Interviewer: The target is a TlpA family protein disulfide reductase from Comamonadaceae: MPPNRRRCLQLLAGALGGTWGSHALAREATASPPAQVVGRLAPWPARQATPALKALALDGHSRSLPDFAGAPLILNFWATYCAPCRLEMPQFNQLLVRHQARGLRVLAVNHGEMPARVLQFLQTVPFHGDVLLDRSQTQLPAWGGMALPTSFVIDAQGRARFWHMGEIDWLGADVQAALQTVLQG

The starting design is an 88-residue minibinder: GLPLSESPEEYLRRELRRAEEAGNEKAAAFLREILEAARGKKSEVIKLYQRFLRNEDLKRYFKENGIDADELLDRIYEERLREEAAAQ

Here is the predicted structure of the unmutated complex.
């Protein structure tokens, strides 16, 4: 049952059995604006390899995934013009504090922007994780992302365990449960 | 701004001479630091730019003299990317 219609996933249609509105609903596919939906972390397929990552960090050092091995990592793709990306940054700061004893790192990979723009933005938006610059915009597609934000949760062995394309409530219970499976080791 | 045909190093040498001739020792010292980074460990330019953002006197000098610090940072950074790629 492969629903390749993203807008019509799983028959948003749903349950109504009633014909009612079924046609009208199908036509409108949301006649009224939907509430913003915050996604959930999905498991990364266990047999799918974790893509490589390598880029220059704002501290001037080249970084790759092995540099973060030994502790859990959140990998986040973002840009300064991405409003939901900006809303996630305070949440990442809170996670870094909350899980500091477990060594949690957050690696924010900037999608295509010039260093000066990113540094100016960070003067006004506090972020306590690591920032990498993907000027060529090749890293997000290599990780299968097509939109911002896109995030991955990576275990201490460097294996991707969860991911989501779109906004996440990083402080929510579902995300905390997923993080706990990675924070235990 | 930086002419497309001029390297960051060439540009910095010219602007350093200008600051020295004007007797602006703070600007000359800072331009000298940037030049040193551009000639050597280019990653150091990131720390210099962060210092620049916090220094009102340097920002005023750069503005008054048409020195585009953003462009300068970005071009030195891109030179580092090219050097790193070539070393592989």
């Amino acid at each position: 049952m492969p629903p390749n219609r993203r807008r019509c996933l799983q028959l948003l249609a749903g349950a109504l059995g009633g014909t009612w509105g079924s046609h009208a609903l199908a036509r409108e596919a949301t006649a009224s604006p939907p509430a913003q939906v915050v996604g959930r972390l999905a498991p990364w397929p266990a047999r799918q390899a974790t893509p490589a990552l390598k880029a220059l960090a704002l501290d001037g050092h080249s970084r790759s995934l092995p540099d973060f091995a030994g502790a859990p990592l959140i990998l986040n793709f973002w840009a300064t013009y991405c409003a939901p990306c900006r809303l996630e940054m305070p949440q990442f700061n809170q996670l870094l504090v909350r899980h500091q004893a477990r060594g949690l790192r957050v690696l924010a990979v900037n999608h295509g922007e010039m260093p000066a723009r990113v540094l100016q933005f960070l003067q006004t938006v506090p972020f306590h994780g690591d920032v990498l610059l993907d000027r060529s915009q090749t890293q997000l597609p290599a990780w299968g992302g097509m939109a911002l934000p896109t995030s991955f949760v990576i275990d201490a062995q460097g294996r991707a365990r969860f991911w989501h394309m779109g906004e996440i409530d990083w402080l929510g219970a579902d995300v905390q449960a997923a993080l706990q499976t990675v924070l235990q080791g | 701004g930086l002419p497309l045909s001029e390297s960051p190093e060439e540009y910095l040498r010219r602007e350093l001479r200008r600051a020295e001739e004007a007797g602006n020792e703070k600007a000359a010292a800072f331009l000298r630091e940037i030049l040193e980074a551009a000639r050597g460990k280019k990653s150091e330019v990131i720390k210099l730019y962060q210092r620049f953002l916090r220094n009102e006197d340097l920002k005023r000098y750069f503005k008054e003299n048409g020195i585009d610090a953003d462009e300068l940072l970005d071009r030195i950074y891109e030179e580092r990317l090219r050097e790193e790629a070539a070393a592989q």

How does it sit?

Designer: It uses two helices. On binder helix 3, I46, Y49, Q50 and L53 cover the target's L58, A116, L119, Q120 and Q123. On helix 5, D70, D74, Y77 and E78 run from the target's Q120 past P115 and M114 to R135. Every structure and outcome here comes from computational prediction, with nothing measured in a lab.

Interviewer: Does Y49→A/R54→V/E84→D undermine what the starting design does well?

Designer: Yes, predicted binding falls sharply, and no reliable pose remains. Alanine removes the ring that lies against target A116 and L119 and hydrogen-bonds to Q120. That is a plausible cause, but the candidate also shortens E84, which bonds to target S62, and replaces the peripheral R54.

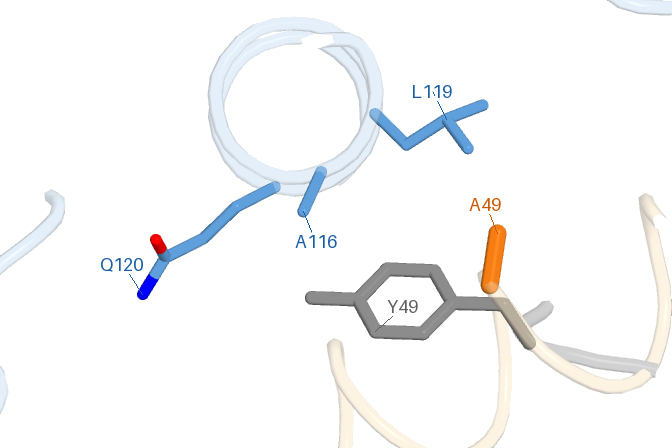
Y49→A beside target A116, L119 and Q120, with the old side chain gray, the new one orange and target residues blue. In every panel, a dashed line is a polar contact in that particular model; the discussion ignores those that don't recur across predictions.

Interviewer: Suppose I46→L/L53→Q were introduced. What would happen to binding?

Designer: It would probably weaken greatly. I46 rests on target L58 and L119, and L53 on target Q120 and Q123. One nonpolar contact changes shape while the other turns polar, and without a credible pose, either could be responsible.

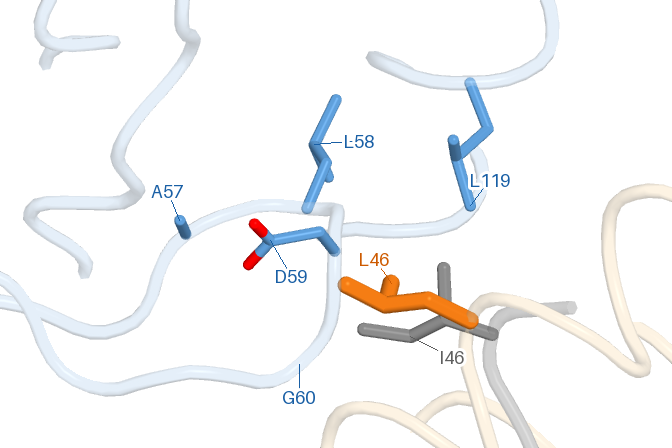
I46→L overlaid on the earlier pose, near target L58, G60 and L119.

Interviewer: Can I order L53→A/D70→H without worrying about losing binding?

Designer: No, binding likely drops steeply. Alanine lacks leucine's reach toward target Q120 and Q123, and histidine puts a bulky ring where D70 meets target A116 and hydrogen-bonds to Q120. A gap, crowding or both may explain the uncertain docking.

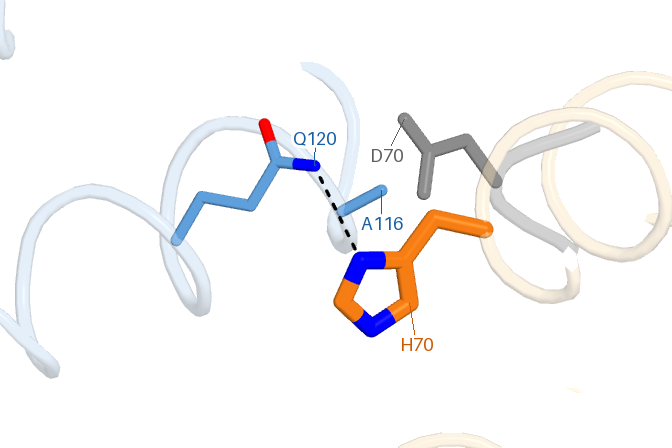
D70→H beside target A116 and Q120.

Interviewer: Say I introduce Q50→Y/L53→Q/Y77→E. What happens to binding?

Designer: Predicted binding decreases greatly, with no settled pose. Y77 lies on the target's nonpolar L56, P115 and L133, where burying glutamate should be costly. The other edits alter contacts with the target's L119, Q120 and Q123, so the blame may be shared.

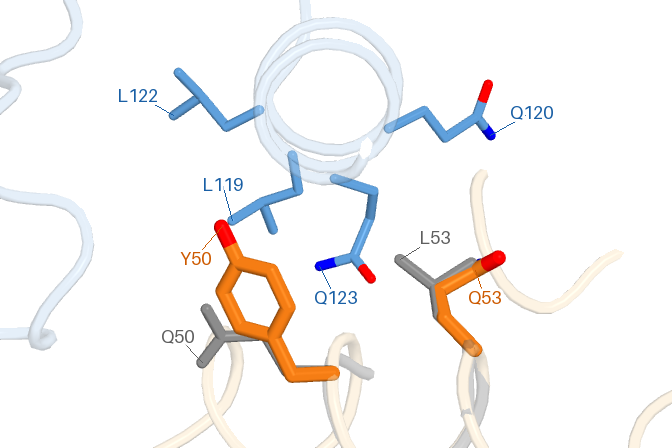
Q50→Y/L53→Q overlaid on the earlier pose, near target L119, Q120 and Q123.

Interviewer: Might the D70→N candidate be expected to bind more poorly?

Designer: No, it should bind better, and it becomes the parent sequence, the base for further edits. The neutral amide still touches target A116, though binder positions 70 and 49 both lose their hydrogen bonds to target Q120. The pose shifts, moving I46 off target L119 and onto G60, P115 and L133. That new packing may outweigh the lost bonds.

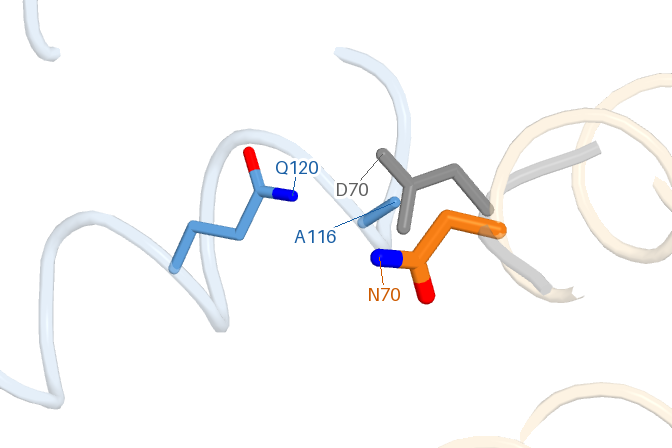
D70→N beside target A116 and Q120.

Interviewer: True or false: with I46→K/D74→V, the binder no longer binds as well as the parent sequence.

Designer: True, it is predicted to bind far less well, without a dependable pose. Lysine brings charge into the largely nonpolar surroundings of I46, and valine cannot make D74's hydrogen bond to the backbone of target A116. Either could be damaging.

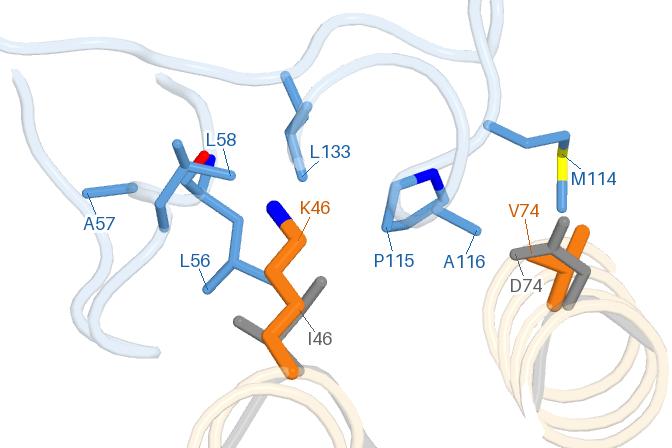
I46→K/D74→V overlaid on the earlier pose, near target L58, M114, P115 and A116.

Interviewer: Does Q50→Y/E78→Q undermine the parent sequence?

Designer: Yes, severely in the prediction, which finds no convincing placement. Q50 hydrogen-bonds to the backbone of target L58, and a tyrosine may not fit there. Neutralizing E78 also removes the charge behind its salt bridge with target R135.

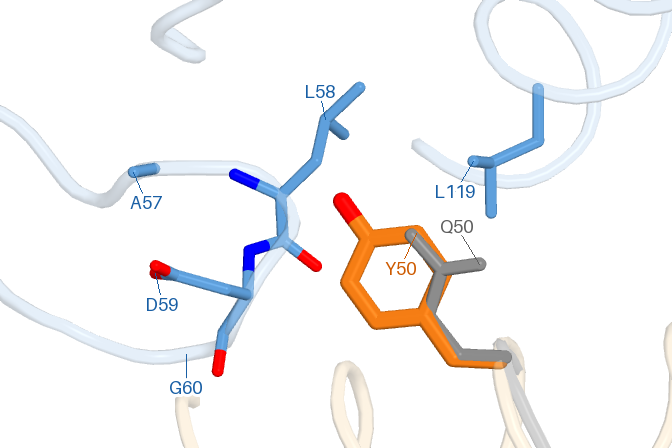
Q50→Y overlaid on the earlier pose, near target L58, D59 and L119.

Interviewer: Suppose S43→R were introduced. What would happen?

Designer: Binding would probably weaken. Serine and arginine both rest against target L56, so the contacts don't explain the loss.

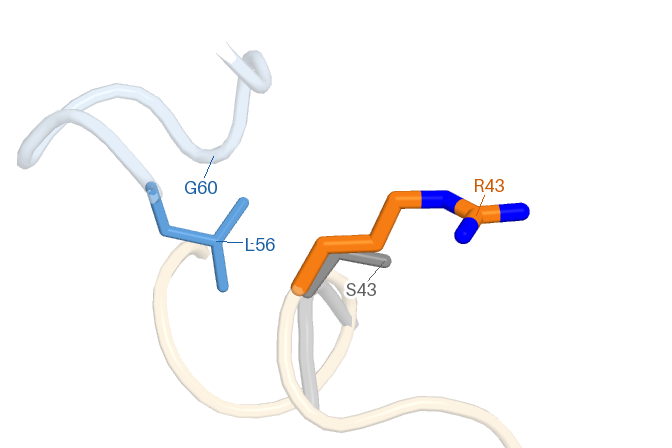
S43→R beside target L56 and G60.

Interviewer: Can I order Y77→W without risking binding?

Designer: No, binding likely drops a long way, and the pose becomes unreliable. Y77 now sits against target P115 and R135, and the larger indole ring may lack room in this arrangement. The parent sequence still carries only D70→N.

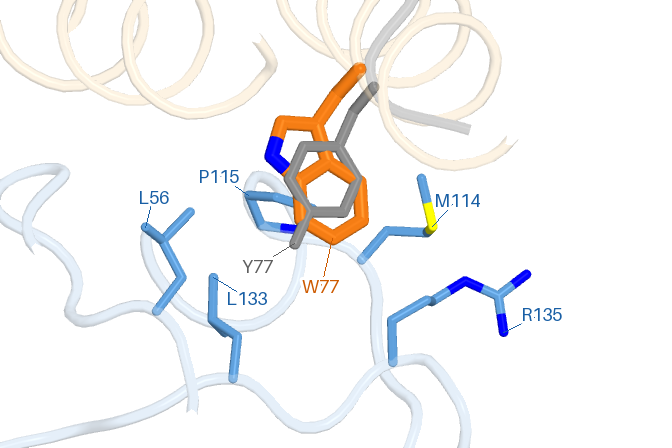
Y77→W among target L56, M114, P115, L133 and R135.

Interviewer: Say I introduce K42→P/Q50→L. What happens to binding?

Designer: Predicted binding increases, and both edits join the parent sequence. As the pose shifts, position 50 trades its hydrogen bond to target L58's backbone for packing on L119, a natural partner for leucine. P42 only grazes target L56, where lysine packed. Neither edit appears alone, so neither gets sole credit.

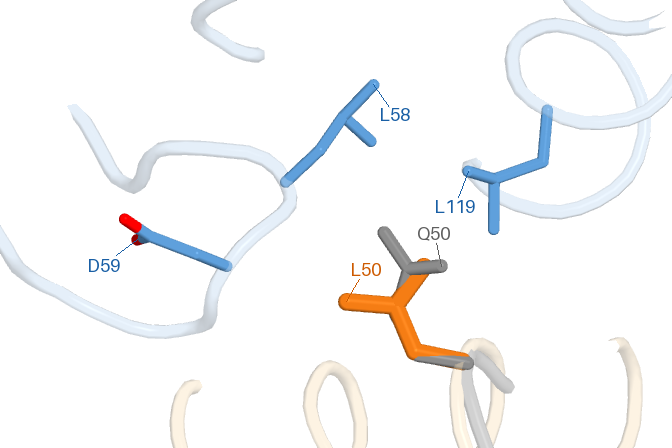
Q50→L beside target L58, D59 and L119.

Interviewer: Might S43→T/Y49→N/L50→I bind more poorly?

Designer: Yes, much poorer binding is expected, with no clear pose. The small, polar asparagine is unlikely to cover target P115, A116 and L119 as Y49 does. Threonine and isoleucine also branch close to the backbone, which helices tend to tolerate poorly.

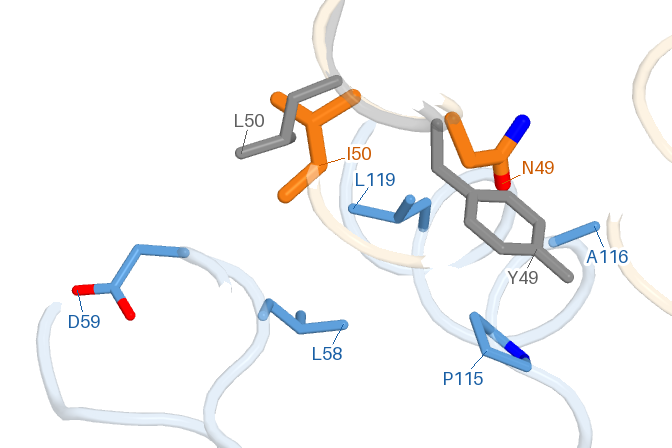
Y49→N/L50→I overlaid on the earlier pose, near target P115, A116 and L119.

Interviewer: True or false: with N70→G/Y77→W/E84→M, the binder falls short of the parent sequence.

Designer: False, it is predicted to bind better, and all three edits carry forward. Y77 packed only on target P115. In a shifted pose, W77 spreads over target L56, M114, P115, L133 and R135 and hydrogen-bonds to the backbone of L58. M84 reaches target G60, whereas E84 had no lasting contact, and G70 just brushes target A116.

Tryptophan alone fared badly in an earlier parent sequence, so its value seems to depend on context. Glycine might let the helix resettle, but M84 or the inherited P42 and L50 could also matter.

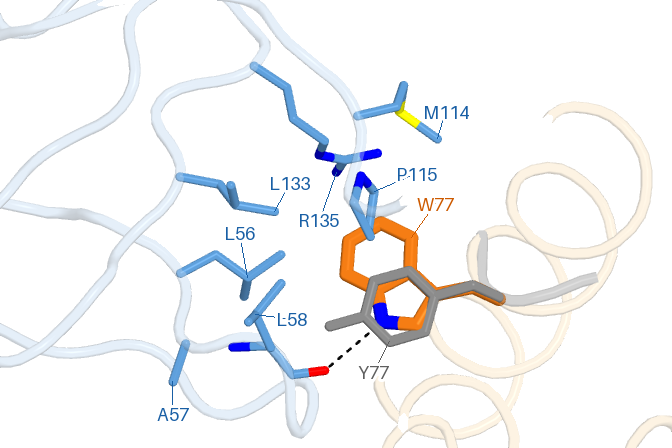
Y77→W with the old binder overlaid on the new pose, among target L56, L58, M114, P115, L133 and R135.

Interviewer: Does L53→Y undermine what this parent sequence does well?

Designer: Yes, modelled binding weakens. Tyrosine keeps leucine's contacts with target L119, Q120 and Q123 and adds a hydrogen bond to the backbone of A116. The contacts leave the decline unexplained, and an extra bond evidently guarantees nothing.

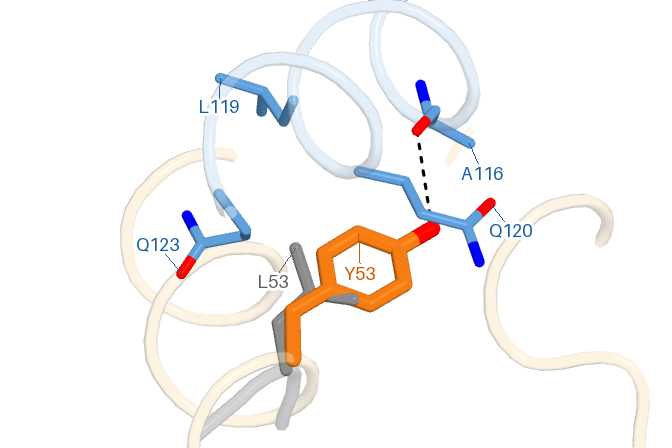
L53→Y beside target A116, L119, Q120 and Q123.

Interviewer: Suppose Y49→F/D74→E were introduced. What then?

Designer: Binding would probably weaken greatly. Both positions keep their partners, with F49 adding target Q120 and E74 adding target P115. Elsewhere, though, I46 loses target P115 and W77 loses target M114. The longer glutamate may disturb its neighbors' packing, although its effect can't be separated from removing the tyrosine hydroxyl.

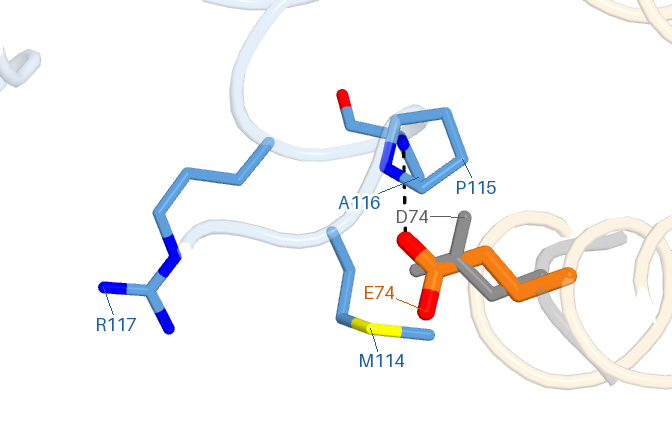
D74→E beside target M114, P115 and A116.

Interviewer: Can I order I46→F and count on keeping binding?

Designer: No, a large drop is likely. Phenylalanine still meets target L58 and L119 but loses P115, while binder W77 and L81 both come off target L56. The ring may be too bulky for the two helices to seat together.

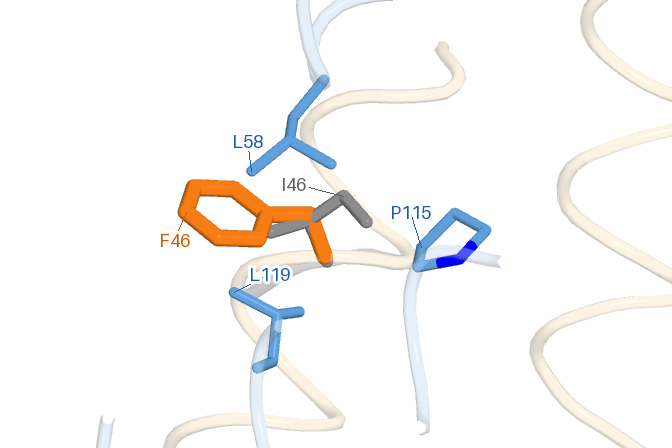
I46→F beside target L58, P115 and L119.

Interviewer: Say I introduce L53→K/E78→F. How does binding respond?

Designer: It decreases sharply in the prediction, leaving no trustworthy pose. Lysine puts a charge where leucine covers target L119, Q120 and Q123, and phenylalanine cannot form E78's salt bridge to target R135. Both may contribute.

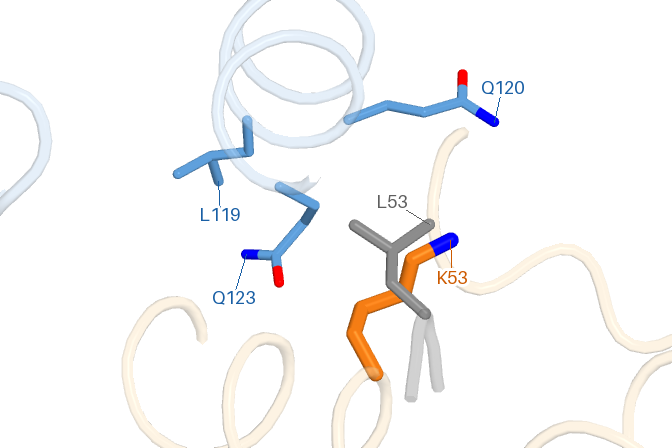
L53→K beside target L119, Q120 and Q123.

Interviewer: Might I46→E be expected to bind more poorly?

Designer: Yes, far poorer binding is expected, and the placement becomes uncertain. Target L58, P115 and L119 offer a carboxylate nothing to pair with, so burying it probably costs too much.

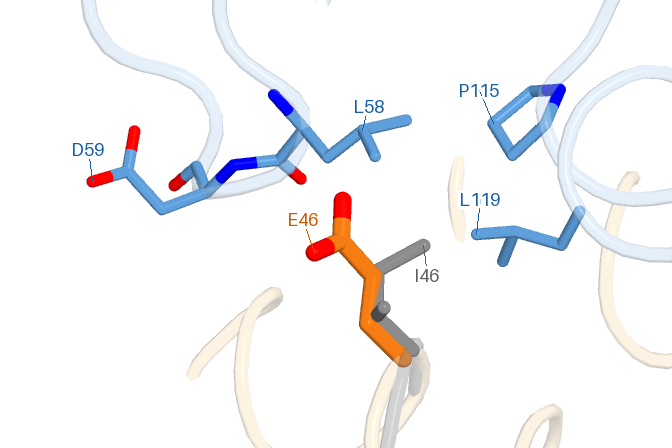
I46→E overlaid on the earlier pose, near target L58, P115 and L119.

Interviewer: Which candidate comes out best overall?

Designer: The one carrying K42→P/Q50→L/D70→G/Y77→W/E84→M relative to the start. Its predicted binding is far better, and its interface is modelled with confidence.

Its sequence is: GLPLSESPEEYLRRELRRAEEAGNEKAAAFLREILEAARGKPSEVIKLYLRFLRNEDLKRYFKENGIDAGELLDRIWEERLREMAAAQ

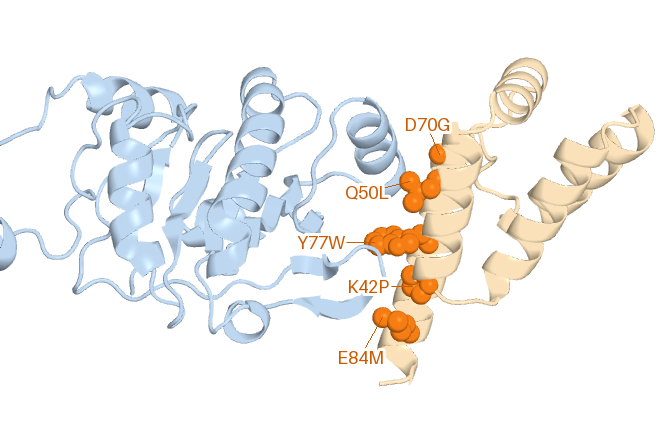
The whole final complex, with the target pale blue, the binder pale orange and side chains that differ from the start as orange spheres.

Interviewer: What does this target want from a binder?

Designer: The predictions favor closely fitted, mostly nonpolar packing around the target's L58, P115 and L119. On binder helix 3, that means isoleucine at 46, tyrosine at 49 and leucines at 50 and 53, with the compact P42 and S43 beside target D59.

On helix 5, they favor D74 bonding to the backbone of target A116, E78 pairing with target R135, and an aromatic ring at 77. Tryptophan is favored there only in the candidate background containing P42, L50, G70 and M84. Support for binder positions 42, 49, 50, 74, 78 and 84 is less direct, since it comes from combined edits.

The clearest things to avoid are glutamate or phenylalanine at 46, arginine at 43 and tyrosine at 53. Where the packing already fits, the predictions favor preserving it over adding bulk, charge or another hydrogen bond.